# Tuning a minibinder against the tail tubular protein

The target is the tail tubular protein: MANQIEICNAALSQLGADSNITSIDPPDGSQYSEQCAAYYPMALRYLLEQFNWSFAQSRYKPPQYVELDRTMYPWSYGYSLPSDCMCVVGLHCTGGQPWQTTLPYEIEYRESENTIFLLTDVKDAVIVYTRYVNNPQMFPGYFTEALVMRLAAYLAGALVKNQTADKYLKYAEDALSKAKTRDAKKSAHQHPKYLAAQLRARFV

The starting binder is: SSELEDLYDDLFDFFMEMVDDFKENKSRKKLPEFRRRQRRFRRKAASLGNNMTDDEKYALEDYKYLAENFEVFLEIMAAH

The two are predicted to dock like this:
Amino acid sequence: MANQIEICNAALSQLGADSNITSIDPPDGSQYSEQCAAYYPMALRYLLEQFNWSFAQSRYKPPQYVELDRTMYPWSYGYSLPSDCMCVVGLHCTGGQPWQTTLPYEIEYRESENTIFLLTDVKDAVIVYTRYVNNPQMFPGYFTEALVMRLAAYLAGALVKNQTADKYLKYAEDALSKAKTRDAKKSAHQHPKYLAAQLRARFV
Amino acid sequence: SSELEDLYDDLFDFFMEMVDDFKENKSRKKLPEFRRRQRRFRRKAASLGNNMTDDEKYALEDYKYLAENFEVFLEIMAAH
């Protein structure tokens, strides 16, 4: 299993750099370490936002709801999303399963609460979502590879001052596409109905 | 792995490529090839009949769910 520094050094190695950084929090005094400290969080967050990754799936039952004004909304209830929510997969009633039904919802930023809400008619909703994960020990190999390539692409843009950066972006997109397919295939095998929820969520 | 399992894996991979192509480009160009691969899978499954191994039966069940998700995808494309 890779750690955060191993991922950074693997990304630097893709660029042909001597990849011997020892820390990014704090940076170890090298330019490579400073750049990894800047771009690693961006690359990770970008990937987690691109797909409803099975390894990052979590459930959240909001402790409170807001009753919505039906003259403004076609929905009865608003639930604040958990602070670690990268994207919503779906929801179900307490005791239900997300793959058995597709319950309708809408995502809206509410300025009054300065946060993102899930709006629905479902009472006692349980939200299924992709959570923020920065623990490389939990990353499947295909996600680690996609992260290495995405970080390499960002580093290429910062460290390499020619057209080579476009090549690394293409490698990163290819790695991401393969990772999504691998993860979706694994999810479909375990929870066959879950693929429909993932599919709909990609087009919200 | 059997030929049926390989056909399913290839079909799933192509499905994901087709979904990505539509999301990025609003392209429907991969749809005819998906349908051809789907027919190829179904023909192979039919030729096996009652002679399927347990793994092949599992691939057929996985295919049925993929076919359901293809119908969801057609619905999404129609809405866009």

All structures and binding outcomes here are computed predictions, untested by experiment.

## Design 1

Binder D9, on helix 1, grazes target K185, while binder F73, on helix 3, grazes target L199 and F203. What is the predicted effect of D9E+F73M on binding?

Strongly negative. No reliable bound arrangement emerges, so contacts cannot explain why these mild-looking mutations cost so much. The starting binder remains the parent sequence.

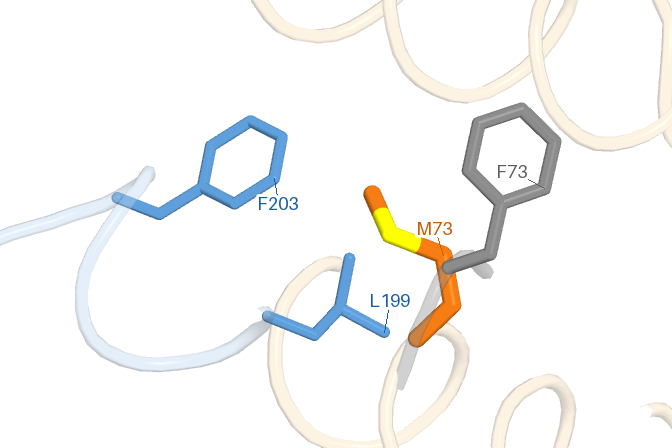
F73M beside target L199 and F203, with the old side chain gray, the new one orange and target residues blue. The close-ups each come from a single predicted structure, whose polar contacts are dashed; the text follows the consensus of the predictions, so the two can differ.

## Design 2

Binder Y58, on helix 3, has no steady target contact, and F73 has only light ones. Would Y58W+F73P bind any differently from the parent sequence?

Yes, far more weakly, by prediction, and its placement is uncertain. Proline may disrupt helix 3, though the bulkier tryptophan could also contribute.

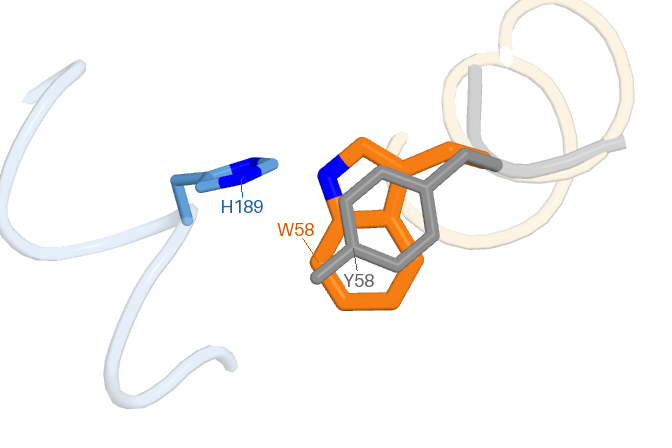
Y58W near target H189, overlaid on the parent's pose.

## Design 3

Binder Y65, on helix 3, rests against target P192 and K193. Is Y65L+F73Y an improvement or a regression?

A large predicted regression, with no convincing complex. Leucine may poorly replace a flat ring against proline, and the added hydroxyl at binder position 73 may not suit its nonpolar neighbors.

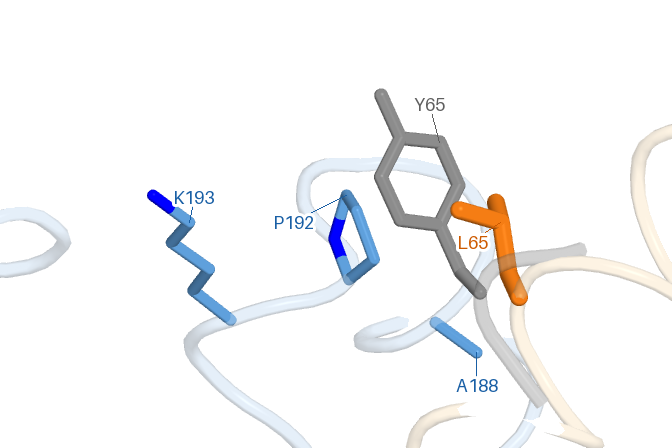
Y65L with target A188, P192 and K193.

## Design 4

On helix 1, binder F15 brushes target L199, and binder M16 nestles among target F51, K180, T181 and A184. Should we expect F15Y+M16T to leave binding intact?

No, expect it to become much worse, with no dependable binding mode. Short, branched threonine probably cannot match methionine's reach, although its effect is not separated from tyrosine's.

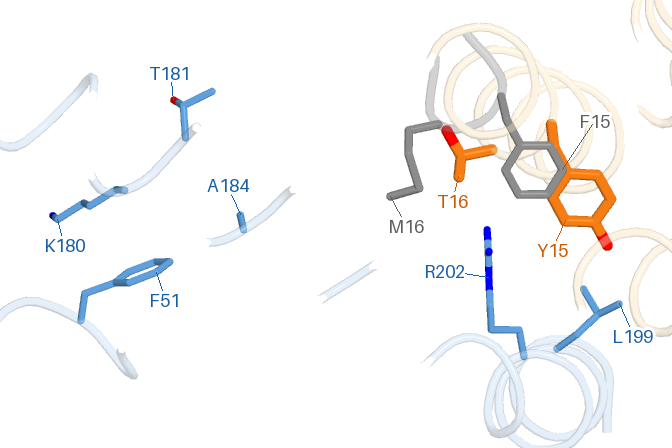
F15Y+M16T amid target F51, K180, T181, A184, L199 and R202.

## Design 5

Binder Y65 lies on target P192 and K193, while binder E75, farther along helix 3, just reaches target R200. Should we expect Y65W+E75R to boost binding?

No, expect a steep decline. The binder cannot be placed reliably. Tryptophan may be too large here, and arginine may repel target R200.

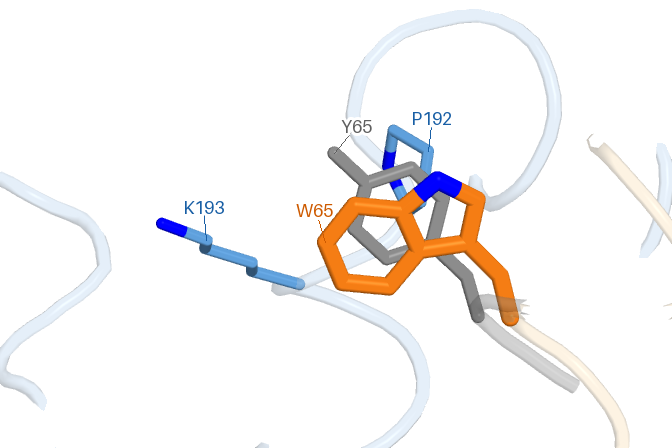
Y65W beside target P192 and K193.

## Design 6

Binder F12, on helix 1, sits against target A184, K185, A188 and L195. Binder N69, on helix 3, touches target L195 and A196 and hydrogen-bonds to the latter's backbone. Is F12S+N69A good or bad for binding?

Very bad in the prediction, which yields no trustworthy complex. Serine probably leaves the ring's hydrophobic site unfilled, though alanine also gives up a hydrogen bond.

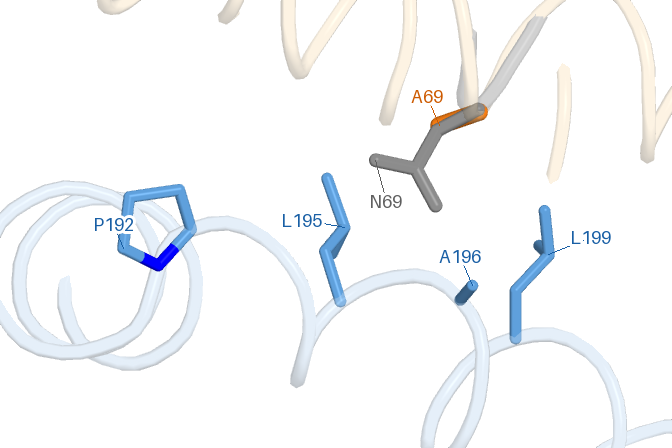
N69A overlaid on the parent's pose, with target P192, L195, A196 and L199.

## Design 7

Binder F15 skims target L199, and binder D62, on helix 3, hydrogen-bonds to target H189. What effect does F15N+D62S have on binding?

A sharply negative one is predicted, and the interface is unresolved. Asparagine may undermine the binder's hydrophobic packing, while serine may be too short to reach the histidine.

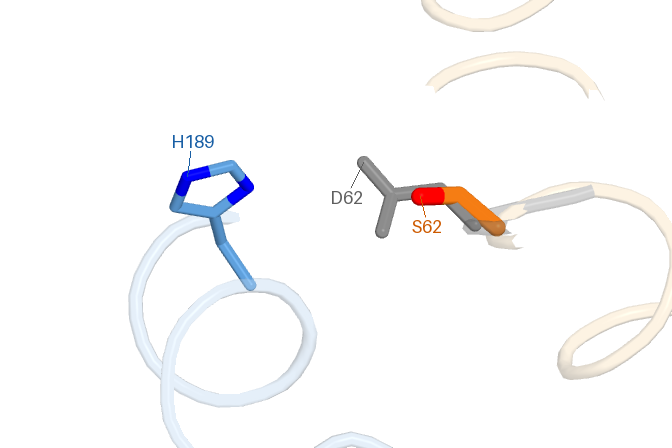
D62S near target H189, superimposed on the parent's pose.

## Design 8

Binder D9 lightly touches target K185, and binder F22, late in helix 1, leans on target F203. Would D9Q+F22I bind any differently?

Yes, predicted binding is much weaker, without a well-defined arrangement. Losing the contact between aromatic rings is one plausible cause, and losing a negative charge near lysine is another.

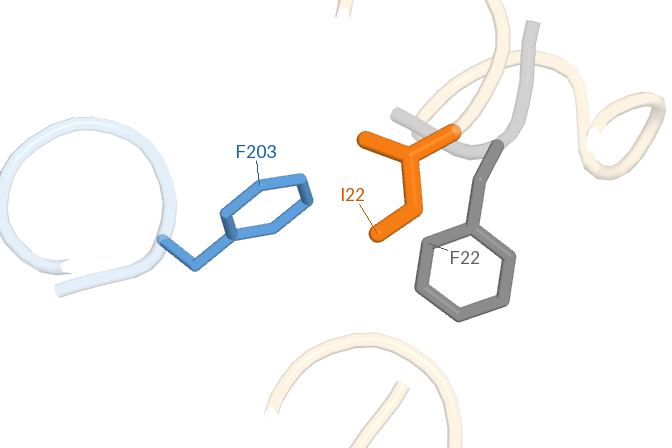
F22I by target F203, laid onto the parent's pose.

## Design 9

The parent sequence is still the starting binder, whose N69 meets target L195 and A196 and whose F73 grazes target L199 and F203. Is N69A+F73L an improvement or a regression?

A predicted improvement, and it becomes the parent sequence. Binder A69 keeps contact with target L195 but loses the backbone hydrogen bond, while binder L73 settles against target F203. Binder E24 no longer lies near the like-charged target E173, and binder I76 leaves target L199.

Alanine and leucine both favor helices and may fit this nonpolar surface better, though neither earns the credit alone. Since N69A is tolerated here, F12S looks the likelier culprit in design 6.

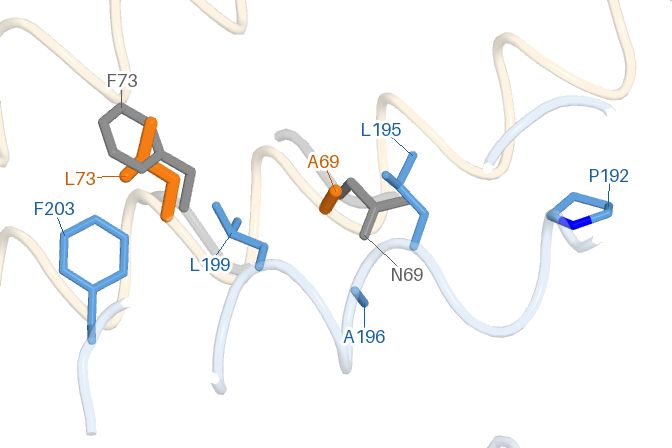
N69A+F73L with target P192, L195, A196, L199 and F203.

## Design 10

Binder K64 has no steady target contact, whereas its neighbor Y65 covers target P192 and K193. Should K64Y+Y65D leave binding intact, or change it?

Expect a large change for the worse. Binder Y64 finds no steady partner, and D65 retains only target P192. Binder K23 loses its hydrogen bond to the backbone of target R202. Binder F12 gains target T181, and binder F15 gains target L195 and L199, but these contacts apparently cannot offset the losses. Aspartate is probably too small and polar to replace the ring.

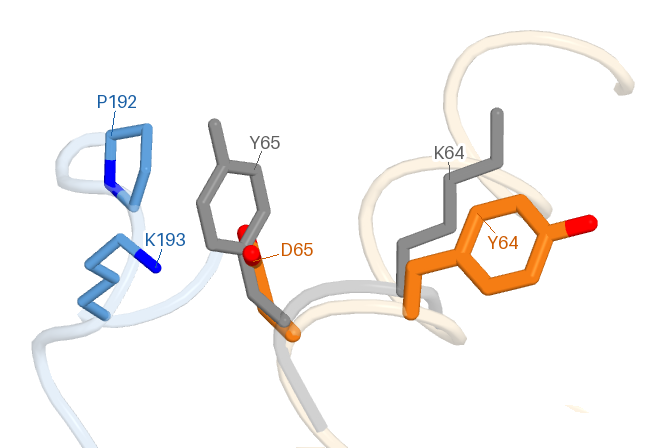
K64Y+Y65D near target P192 and K193.

## Design 11

In the current parent sequence, D62 only brushes target H189, and V72, on helix 3, touches target L199 and R200. Should we expect D62E+V72K to boost binding?

Yes, a boost is predicted, and both mutations carry forward. Binder E62 hydrogen-bonds to target H189, while binder Y58 now rests on that histidine and bonds to its backbone. Binder K72 keeps only target L199, which binder F15 also engages. Salt bridges from binder D20 to target K180 and from binder E75 to target R200 disappear.

Glutamate's extra reach may secure the histidine, while lysine's hydrocarbon stem may partly stand in for valine. Their separate contributions are unknown.

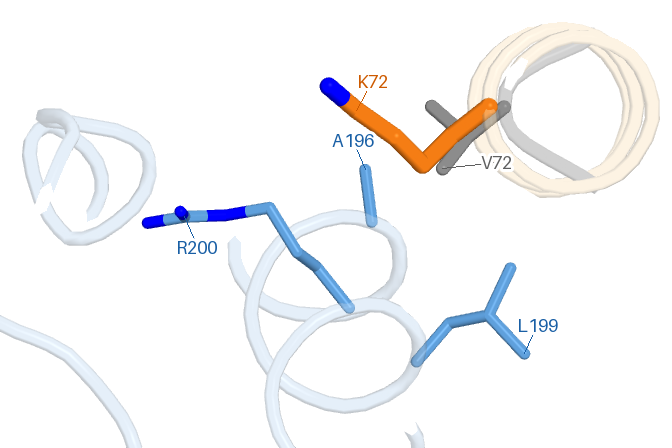
V72K beside target A196, L199 and R200.

## Design 12

Binder E62 bonds to target H189, and binder Y65 still lies against target P192 and K193. Is E62Q+Y65D good or bad for binding?

Very bad, by prediction, with no credible placement. Y65D again accompanies a large loss, suggesting that the ring matters, although removing glutamate's charge may hurt too.

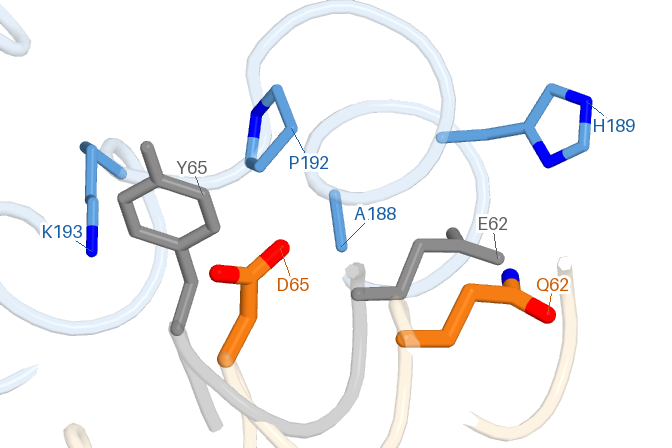
E62Q+Y65D with target A188, H189, P192 and K193.

## Design 13

Binder F12 and M16 together cover a patch including target F51, T181, A184, A188 and L195. What is the effect of F12D+M16V?

Strongly negative for predicted binding, leaving the complex uncertain. Aspartate would put a charge against largely nonpolar groups, and valine probably falls short of the space methionine fills.

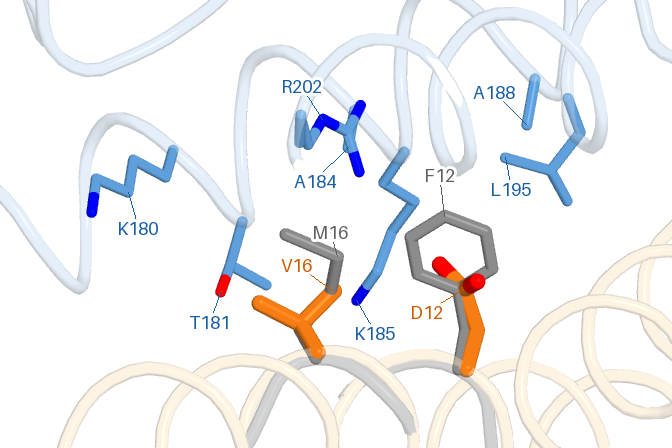
F12D+M16V overlaid on the parent's pose, with target K180, T181, A184, K185, A188, L195 and R202.

## Design 14

Binder F22 and K23 both touch target F203, and the lysine also hydrogen-bonds to the backbone of target R202. Would F22I+K23L bind any differently?

Yes, far more weakly in the model. Binder I22 hardly reaches target F203, while binder L23 contacts target R202 and F203 without the hydrogen bond. Binder D20 gains a salt bridge to target R202, but binder M16, E68 and K72 lose target K180, A196 and L199, respectively. The ring and the amine may together help hold the wider interface in position.

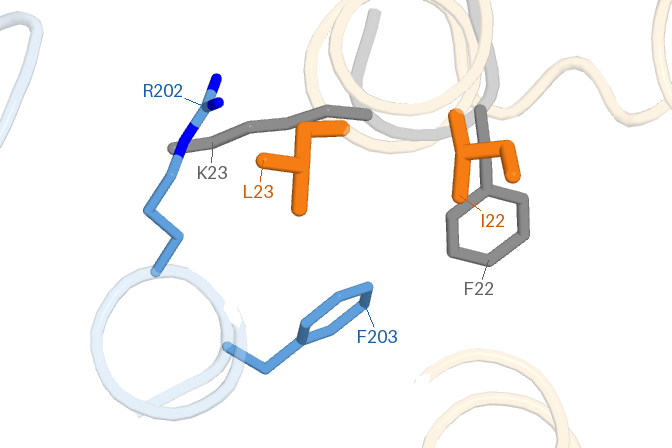
F22I+K23L beside target R202 and F203.

## Design 15

Binder D9 skims target K185, and binder F12 sits against target A184, K185, A188 and L195. Is D9F+F12M an improvement or a regression?

A large predicted regression, with no reliable bound structure. Flexible methionine may not replace a rigid ring, or the new phenylalanine may be unwelcome at the interface's edge.

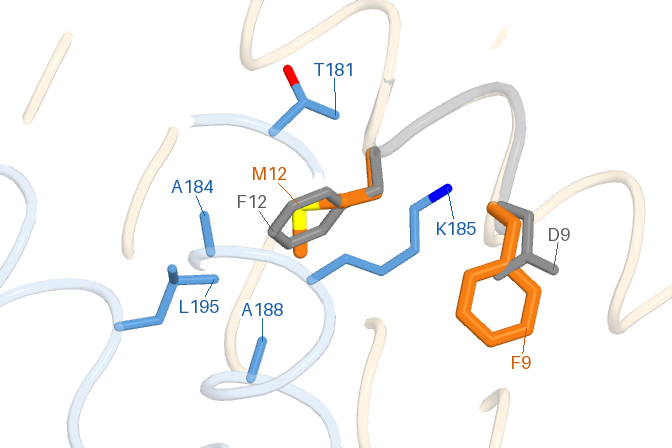
D9F+F12M superimposed on the parent's pose, with target T181, A184, K185, A188 and L195.

## What this target wants

The best binder is design 11, which carries D62E+N69A+V72K+F73L and is predicted to bind far better than the start, with a confidently modeled interface.

Its sequence is: SSELEDLYDDLFDFFMEMVDDFKENKSRKKLPEFRRRQRRFRRKAASLGNNMTDDEKYALEEYKYLAEAFEKLLEIMAAH

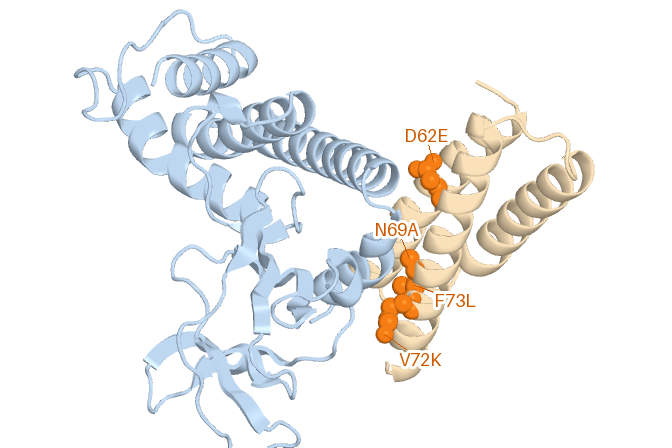
The final complex, with the target pale blue, the binder pale orange and the mutated side chains as orange spheres.

On binder helix 1, the predictions favor aromatic F12 against target A184, A188 and L195, and long, nonpolar M16 reaching target F51. Acidic binder D13 pairs with target K185. Hydrophobic binder F15, V19 and F22 cover target L199 and F203, while binder K23 donates a hydrogen bond to the backbone of target R202.

On helix 3, they favor hydrogen bonds from binder Y58 and E62 to target H189, and the ring of binder Y65 on target P192 and K193. Binder L66 and small A69 meet target L195, binder K72 lies against target L199, and aliphatic binder L73 and I76 meet target F203.

The predictions disfavor shrinking or charging binder F12, M16 or Y65, enlarging Y65, replacing the F22 ring with isoleucine, and putting proline in helix 3. Because every design pairs mutations, each single-position preference remains an inference.